# Reading a nanobody interface one replacement at a time

The target is the HTH hxlR-type domain-containing protein from Candidatus Bathyarchaeota archaeon.

Target sequence: MLTKKEKSRNIGIFGKSFVIEILEAVSEKPRRFVDLKEHCPNDKTRTDRLRSLKKNGLLKSIIIEVKGQSFIHYAITEKGEKALNLLQQLEAMTQT

Starting nanobody, numbered sequentially from its first residue: QVQLVESGGGLVQAGGSLRLSCTASGRTSSISNMAWFRQAPGKEREFLATVIIRDGSTYYMDSVKGRFTISRDKGKNTVYLQMDSLKPEDTAVYYCTARGKGRGGQGYWGQGTQVTVSS

Modelled complex:
């Protein structure tokens, strides 16, 4: 059996850079990996964030046809919408 | 806070049309987009269409493009979903959403309106 590494808290993903930006972008509409470049420019970081958000159930992959070809898009889930709401509330507390 | 009130759902025969409406009220000045989702029985909620409030830009899921049209009345904070050429596969609860951008933003959901398309 693989043993999970111990984490200090189960909210670590929410403190990582670009998570709010990615969730906001996909909450407007489903987006392809390349379309998220303007929201998270570094490809390795973007890959890591999307993998983590999917693993935690905040995004899902869907397939959408664009000009006769099928592409993977990332869409926000209901859990992702709730998480984004909480993150935006937390962000607002540091600005008021 | 924002309240969303949906209307226009109902029973319609295949090939028919419906127009859904959603009016946002409350603190609406920070809303960046309004969108429609749907949830068919036994399926996950799925995105259909969105309109960006600042410039009116629209985006559609390919499965509804050409049949469904999202539009807005900026003066009334109302969005519409015109649904033409309806199919039984379009049977679902349709949800309106609105989301604010940036700090202090939130996403809001309506209670949903049932659309049933009979063959």
């Amino acid at each position: 059996m693989l043993t999970k590494k111990e984490k200090s808290r189960n909210i670590g993903i929410f403190g990582k850079s670009f998570v709010i930006e990615i969730l906001e972008a996909v909450s407007e509409k489903p987006r392809r990996f390349v379309d998220l470049k303007e929201h998270c420019p570094n490809d390795k970081t973007r890959t890591d964030r999307l993998r983590s958000l999917k693993k935690n159930g905040l995004l899902k992959s869907i397939i959408i046809e664009v000009k006769g070809q099928s592409f993977i898009h990332y869409a926000i889930t209901e859990k992702g919408e709730k998480a984004l709401n909480l993150l935006q509330q937390l962000e607002a507390m540091t600005q008021t | 806070q924002v309240q969303l009130v949906e209307s226009g759902g109902g029973l319609v025969q295949a090939g028919g049309s419906l127009r859904l409406s959603c009016t946002a009220s409350g603190r609406t000045s920070s809303i960046s987009n309004m969108a429609w989702f749907r949830q068919a029985p036994g399926k996950e909620r799925e995105f259909l269409a969105t309109v960006i409030i600042r410039d009116g830009s629209t985006y559609y899921m390919d499965s509804v493009k050409g049949r469904f049209t999202i539009s807005r009345d900026k003066g009334k904070n109302t969005v519409y979903l015109q649904m033409d050429s309806l199919k039984p596969e379009d049977t679902a609860v349709y949800y309106c959403t609105a989301r604010g951008k940036g700090r202090g933003g939130q996403g809001y959901w309506g209670q949903g309106t049932q659309v049933t398309v009979s063959s």

Every structure and every binding effect described here was computed, not observed in an experiment.

## Round 1: G102D

Gly102 sits in CDR3, where its backbone hydrogen-bonded to Glu24 on a helix of the target. The replacement put an aspartate there.

It gave a poorer predicted binder, so the starting design remained the running best. The model no longer placed this region dependably, so no new contacts can be described. A likely reason is charge: aspartate brings a negative group towards a glutamate that is also negative.

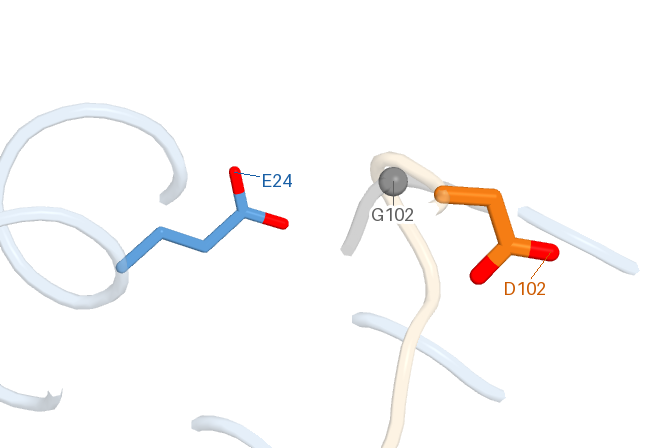
Close-up of G102D laid onto the earlier design's pose, with the old side chain in gray, the new one in orange and the target's Glu24 in blue. Throughout, dashed lines are the polar contacts of just the one model drawn; the text counts only contacts that most of the models share.

## Round 2: T50L

Thr50, in CDR2, did two jobs: its side chain hydrogen-bonded to the backbone of the target's Glu28, and it packed against Lys29 in the loop that follows. Leucine is larger and purely nonpolar.

The modelled interface deteriorated, and the design was not carried forward. No trustworthy placement came out for Leu50. The simplest inference is that leucine cannot make the hydrogen bond that threonine's hydroxyl allowed.

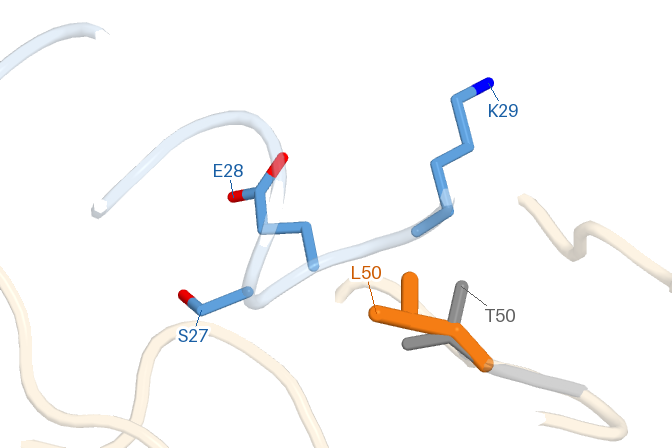
Close-up of T50L laid onto the earlier design's pose, with the target's Ser27, Glu28 and Lys29 drawn.

## Round 3: R99S

Arg99 in CDR3 reached a cluster of helical target residues. It hydrogen-bonded to Ser27, Asn85 and Gln88, formed a salt bridge with Glu81 and lay against Leu84. Serine is short and uncharged.

This replacement was predicted to be harmful, and the starting design stayed in place. The model was not sure enough of the new arrangement to give contacts. Serine is probably too small to span the same group of residues, and it has no positive charge to offer Glu81.

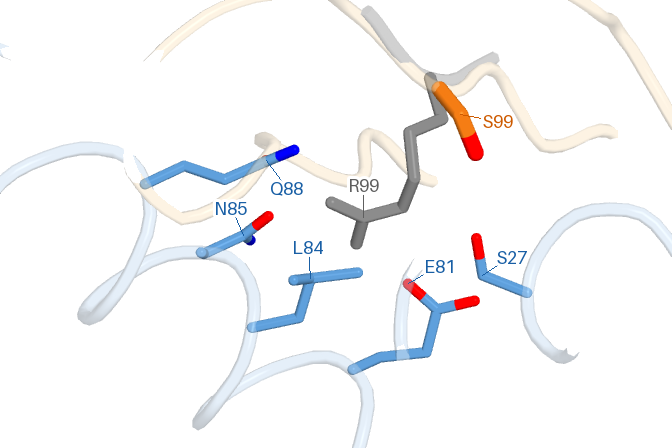
Close-up of R99S laid onto the earlier design's pose, with the target's Ser27, Glu81, Leu84, Asn85 and Gln88 drawn.

## Round 4: S32I and R103P

Two replacements were made together. Ser32 in CDR1 only grazed the target's Glu28. Arg103 in CDR3 packed against Glu91 and Gln95 and formed a salt bridge with Glu91.

The pair made a better predicted binder and became the running best. Ile32 still only grazed Glu28, while Pro103 packed on Glu91, Ala92 and Gln95. Elsewhere, Tyr59 reached Pro30, Lys101 packed on Glu24, and the backbones of Gly104 and the target's Gln88 hydrogen-bonded. Asp62 lost its contact with Ile64, and Trp109 lost its contact with Glu81. The new contacts may outweigh the lost salt bridge, but the two replacements cannot be credited separately.

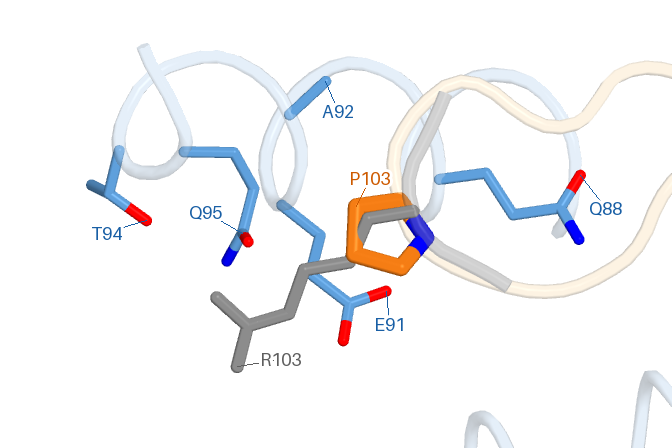
Close-up of R103P, with the target's Gln88, Glu91, Ala92, Thr94 and Gln95 drawn.

## Round 5: P103V

Pro103, now part of the running best, packed on Glu91, Ala92 and Gln95. Valine is also nonpolar and of similar size, but it lacks proline's ring.

The result was a poorer predicted binder, and Pro103 was kept. The model gave no reliable position for Val103. Since both residues are nonpolar, greasiness alone does not seem to be what matters here; proline's stiffer backbone may help hold the loop in shape.

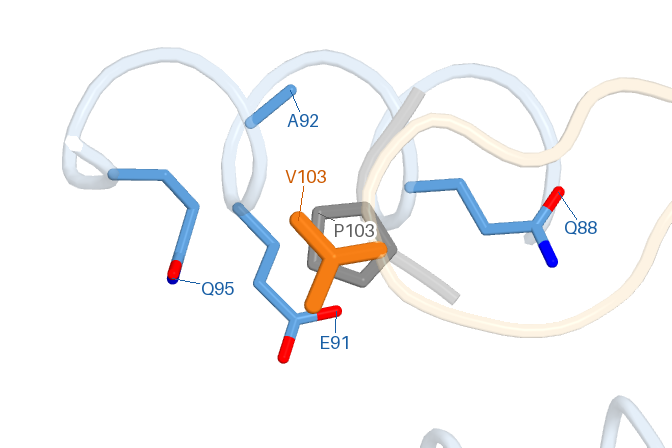
Close-up of P103V, with the target's Gln88, Glu91, Ala92 and Gln95 drawn.

## Round 6: G100Q

Gly100, in CDR3 next to Arg99, used its backbone to hydrogen-bond to the target's Gln88. Glutamine adds a long polar side chain.

The modelled interface improved by a large margin, and the design became the running best. Gln100 kept the same backbone hydrogen bond. The gains appeared in CDR1: Ile32 now packed on Glu28, and the side chain of Asn33 hydrogen-bonded to Glu28's backbone. The new side chain itself touched nothing on the target, so any benefit is probably indirect, perhaps through a steadier loop. The contacts do not fully explain so large a change.

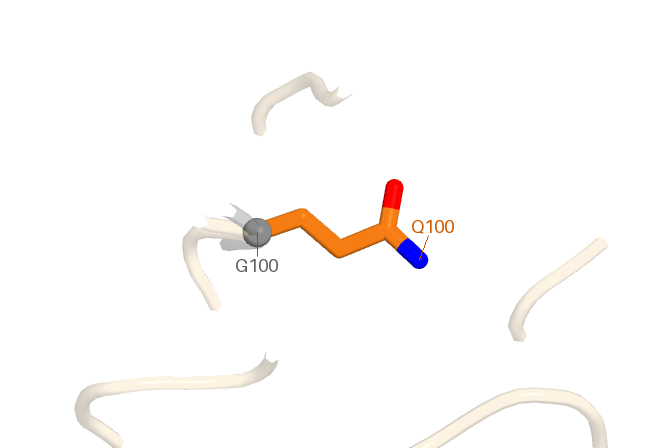
Close-up of G100Q, where no target residue is close enough to be drawn.

## Round 7: Y59M and G104I

This round also combined two replacements. Tyr59 in CDR2 packed on Lys29, Pro30 and Ile64, the last of these on a target strand. Gly104 in CDR3 shared a backbone-to-backbone hydrogen bond with Gln88.

Together they gave a far poorer predicted binder, and the running best was unchanged. Met59 kept Lys29 and Pro30 but lost Ile64. Ile104 packed on Ala92 without the bond to Gln88. Trp109 regained Glu81, but Gln100 lost its bond to Gln88, Gly102 lost its bond to Glu24, and Pro103 no longer touched Glu91. Bulk at position 104 may have disturbed the loop, though the pair leaves the blame undivided.

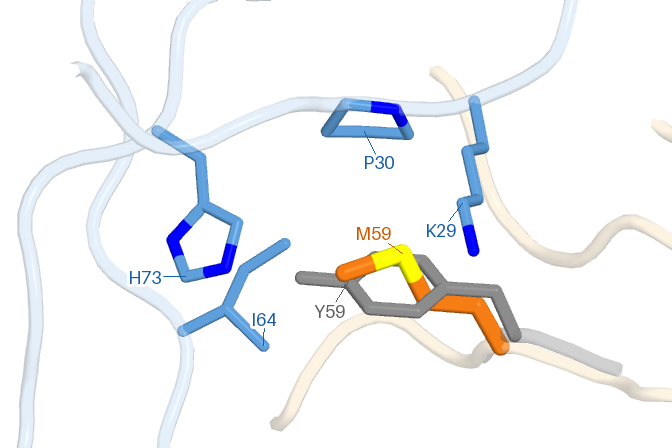
Close-up of Y59M, with the target's Lys29, Pro30, Ile64 and His73 drawn.

## Round 8: I32L and G105V

Ile32 packed on Glu28 from CDR1. Gly105, in CDR3, made a backbone hydrogen bond to the target's Gln89. Leucine and valine replaced them in the same design.

The modelled interface deteriorated badly, and the design was set aside. Neither new residue could be placed with confidence. Isoleucine to leucine is a mild change, whereas valine adds a branched side chain where there was none, so crowding at position 105 is a reasonable suspicion. It is no more than that, because the two were never separated.

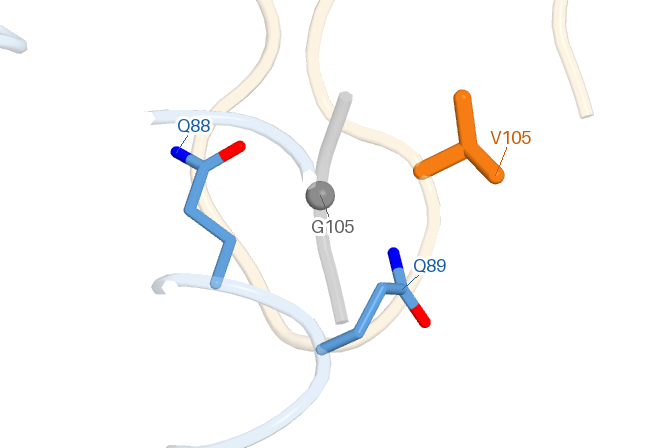
Close-up of G105V laid onto the earlier design's pose, with the target's Gln88 and Gln89 drawn.

## Round 9: R99G

In the running best, Arg99 still hydrogen-bonded to Ser27, Asn85 and Gln88, paired with Glu81 and packed on Leu84. Its side chain also hydrogen-bonded to Glu81's backbone. Glycine removes that side chain entirely.

This was predicted to be strongly harmful, so Arg99 stayed. The model offered no dependable interface in return. With no side chain, glycine can supply neither the charge nor the reach that all those contacts relied on.

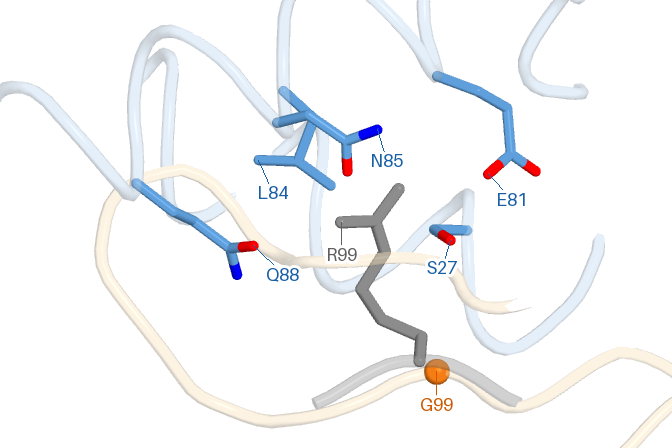
Close-up of R99G laid onto the earlier design's pose, with the target's Ser27, Glu81, Leu84, Asn85 and Gln88 drawn.

## Round 10: R99F

The same arginine, with the same contacts, was replaced by phenylalanine, which is large and aromatic but uncharged.

Again the outcome was a far poorer predicted binder, and the running best stood. Phe99 had no position the model was sure of. Phenylalanine could in principle pack on Leu84, but it can neither pair with Glu81 nor hydrogen-bond through its side chain to the polar residues nearby. Size alone therefore looks like a poor substitute for arginine.

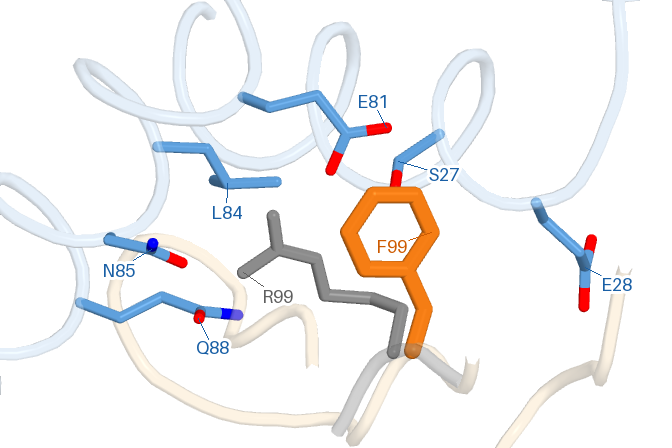
Close-up of R99F laid onto the earlier design's pose, with the target's Ser27, Glu28, Glu81, Leu84, Asn85 and Gln88 drawn.

## Round 11: G107Y

Gly107, near the end of CDR3, made a backbone hydrogen bond to the target's Asn85. Tyrosine puts a large aromatic ring at that point.

The modelled interface was much worse, and glycine was retained. No clear contacts emerged for Tyr107. The likely trouble is size: a bulky ring where there had been no side chain may keep the backbone from coming close enough to Asn85.

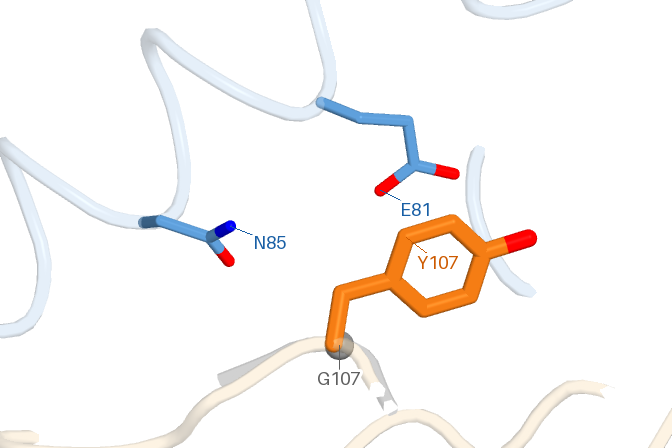
Close-up of G107Y, with the target's Glu81 and Asn85 drawn.

## Round 12: Y59F

Tyr59 packed on Lys29, Pro30 and Ile64. Phenylalanine keeps the aromatic ring and drops only the hydroxyl.

This small replacement was predicted to be very helpful, and it became the running best. Phe59 packed on the same three residues. Tyrosine's hydroxyl had no hydrogen bond to the target here, so removing a polar group from a largely nonpolar contact may have been favorable. The unchanged contacts do not account for the size of the gain.

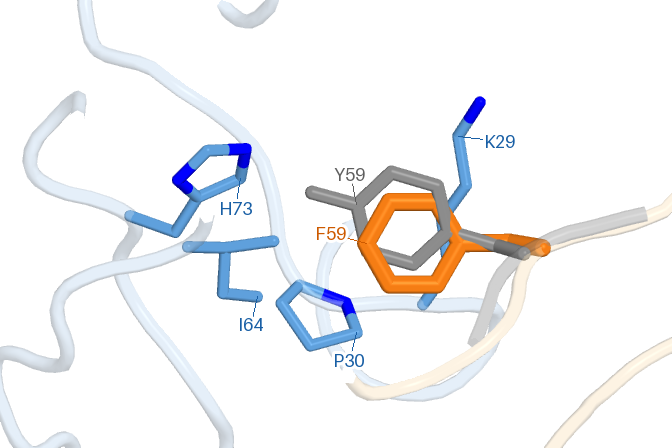
Close-up of Y59F, with the target's Lys29, Pro30, Ile64 and His73 drawn.

## Round 13: N33I

Asn33 in CDR1 packed on Glu28, and its side chain hydrogen-bonded to that residue's backbone. Isoleucine is nonpolar.

The design became a far poorer predicted binder and was dropped. The nanobody settled in a different pose, with Ile33 against Gln89 and Ala92. Isoleucine cannot replace asparagine's hydrogen bond, and losing that anchor may have helped the binder shift.

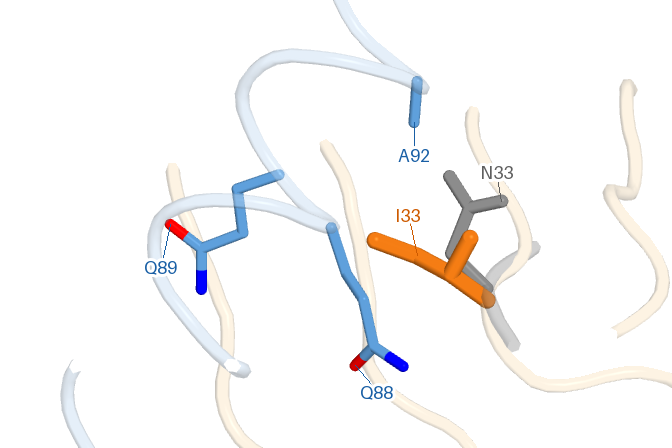
Close-up of N33I, with the old binder laid onto the new pose and the target's Gln88, Gln89 and Ala92 drawn.

## Round 14: P103I

Pro103 packed on Glu91, Ala92 and Gln95. Isoleucine is nonpolar like proline, but bulkier and more flexible.

The modelled interface deteriorated sharply, and proline was kept. Ile103 nevertheless touched the same three residues, so the contacts do not explain the loss. Proline's effect on the loop's shape remains a plausible cause.

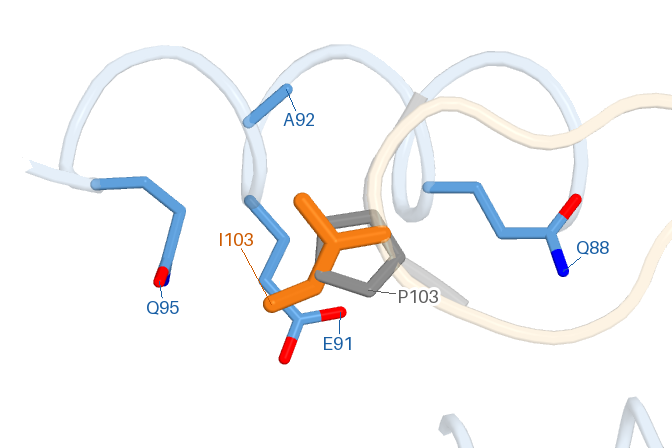
Close-up of P103I, with the target's Gln88, Glu91, Ala92 and Gln95 drawn.

## Round 15: P103H

Here the same proline, with the same three neighbors, gave way to histidine, which is polar and has an aromatic ring.

The change was predicted to be severely harmful, and the running best did not move. The model could not settle His103 convincingly. A polar ring close to Glu91 might have seemed suitable, but it did not make up for losing proline.

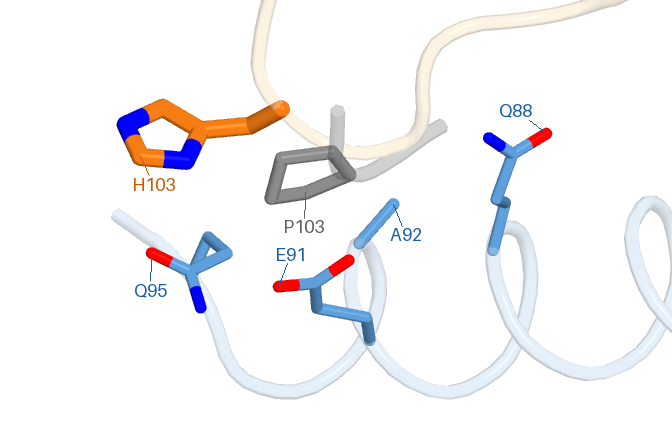
Close-up of P103H, with the target's Gln88, Glu91, Ala92 and Gln95 drawn.

## Round 16: I52K

Ile52 in CDR2 packed on Glu28. Lysine is longer and positively charged, which on paper suits a glutamate.

It proved a poorer predicted binder, and Ile52 stayed. Lys52 made only slight contact with Glu28, and nearby Thr50 lost its packing on Lys29. Repulsion between the new lysine and the target's Lys29 is one possible reason.

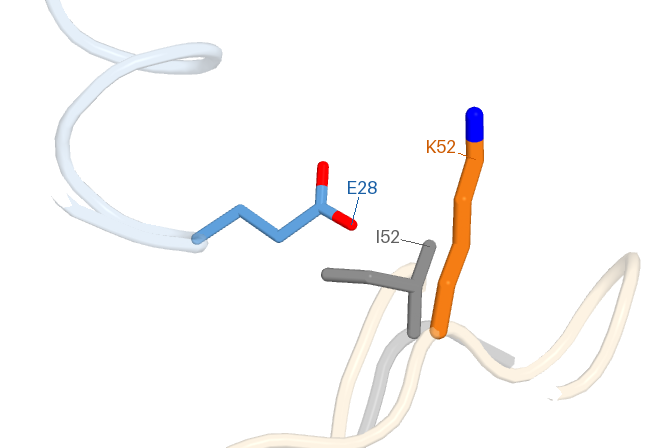
Close-up of I52K, with the target's Glu28 drawn.

## Round 17: P103L

Leucine was placed at position 103, where proline packed on Glu91, Ala92 and Gln95.

The outcome was a much poorer predicted binder, and it was not carried forward. Leu103 kept all three contacts, and Gln106 gained a hydrogen bond to Gln89. Gly102, however, lost its backbone bond to Glu24. That fits a loop slightly out of place without proline, though it is only an inference.

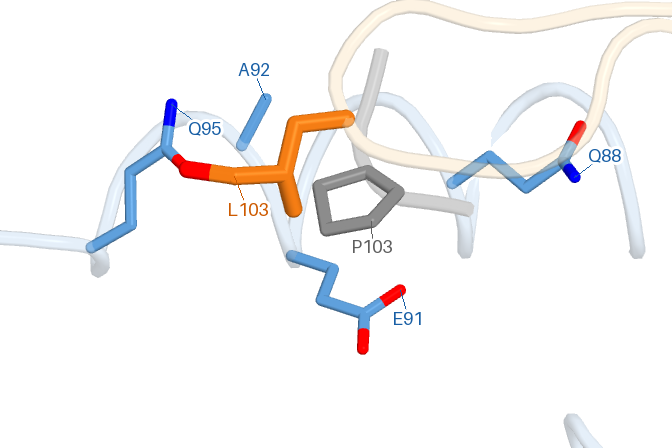
Close-up of P103L, with the target's Gln88, Glu91, Ala92 and Gln95 drawn.

## Round 18: P103Y

Tyrosine then took the place of Pro103, offering a large aromatic ring to the same Glu91, Ala92 and Gln95.

The modelled interface was again far worse, and proline remained. Tyr103 packed on the same three residues, so the contacts give no explanation. Extra surface at this position evidently did not help in the model.

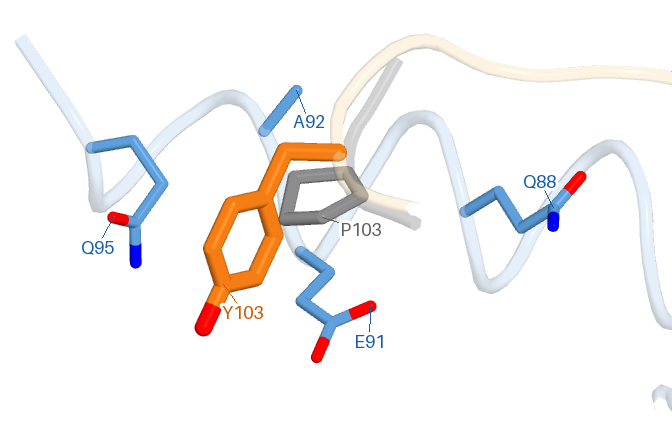
Close-up of P103Y, with the target's Gln88, Glu91, Ala92 and Gln95 drawn.

The overall best was therefore the design from round 12, carrying S32I, Y59F, G100Q and R103P. It is a far better predicted binder than the starting nanobody.

Final sequence: QVQLVESGGGLVQAGGSLRLSCTASGRTSSIINMAWFRQAPGKEREFLATVIIRDGSTFYMDSVKGRFTISRDKGKNTVYLQMDSLKPEDTAVYYCTARQKGPGGQGYWGQGTQVTVSS

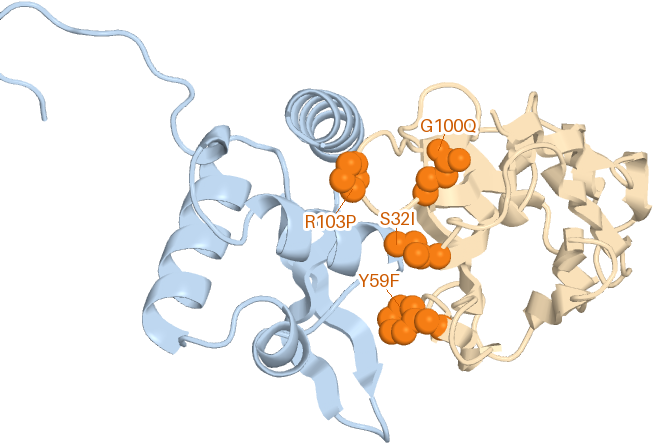
The whole final complex, with the target in pale blue, the binder in pale orange and the side chains that differ from the start shown as orange spheres.

## What this target wants from a binder

The predictions favor an arginine at position 99, facing Leu84, Asn85 and Gln88 with Glu81 close by. Serine, glycine and phenylalanine all did worse there, so both charge and reach seem to matter.

Around Glu28 and Lys29, they favor small polar side chains at 33 and 50 that can hydrogen-bond to Glu28's backbone, with a nonpolar residue at 52. Leucine at 50, isoleucine at 33 and lysine at 52 were all unfavorable. Against Lys29, Pro30 and Ile64, position 59 favors a flat aromatic ring without a hydroxyl. Methionine was tried there only alongside G104I, so its own effect is unknown.

Position 103 favors proline. Valine, isoleucine, leucine, histidine and tyrosine were all poorer, even when the contacts looked the same, so matching contacts is not enough. Proline's advantage over the original arginine is less certain, because it arrived together with S32I.

Most CDR3 glycines are best left alone. Aspartate at 102 and tyrosine at 107 were harmful in the model, and side chains at 104 and 105 are suspect, though each was tested only in a pair. Position 100 is the exception, where glutamine was strongly favored. Finally, the site is rich in glutamates, so added negative charge is a risk, but a positive charge helps only where it fits.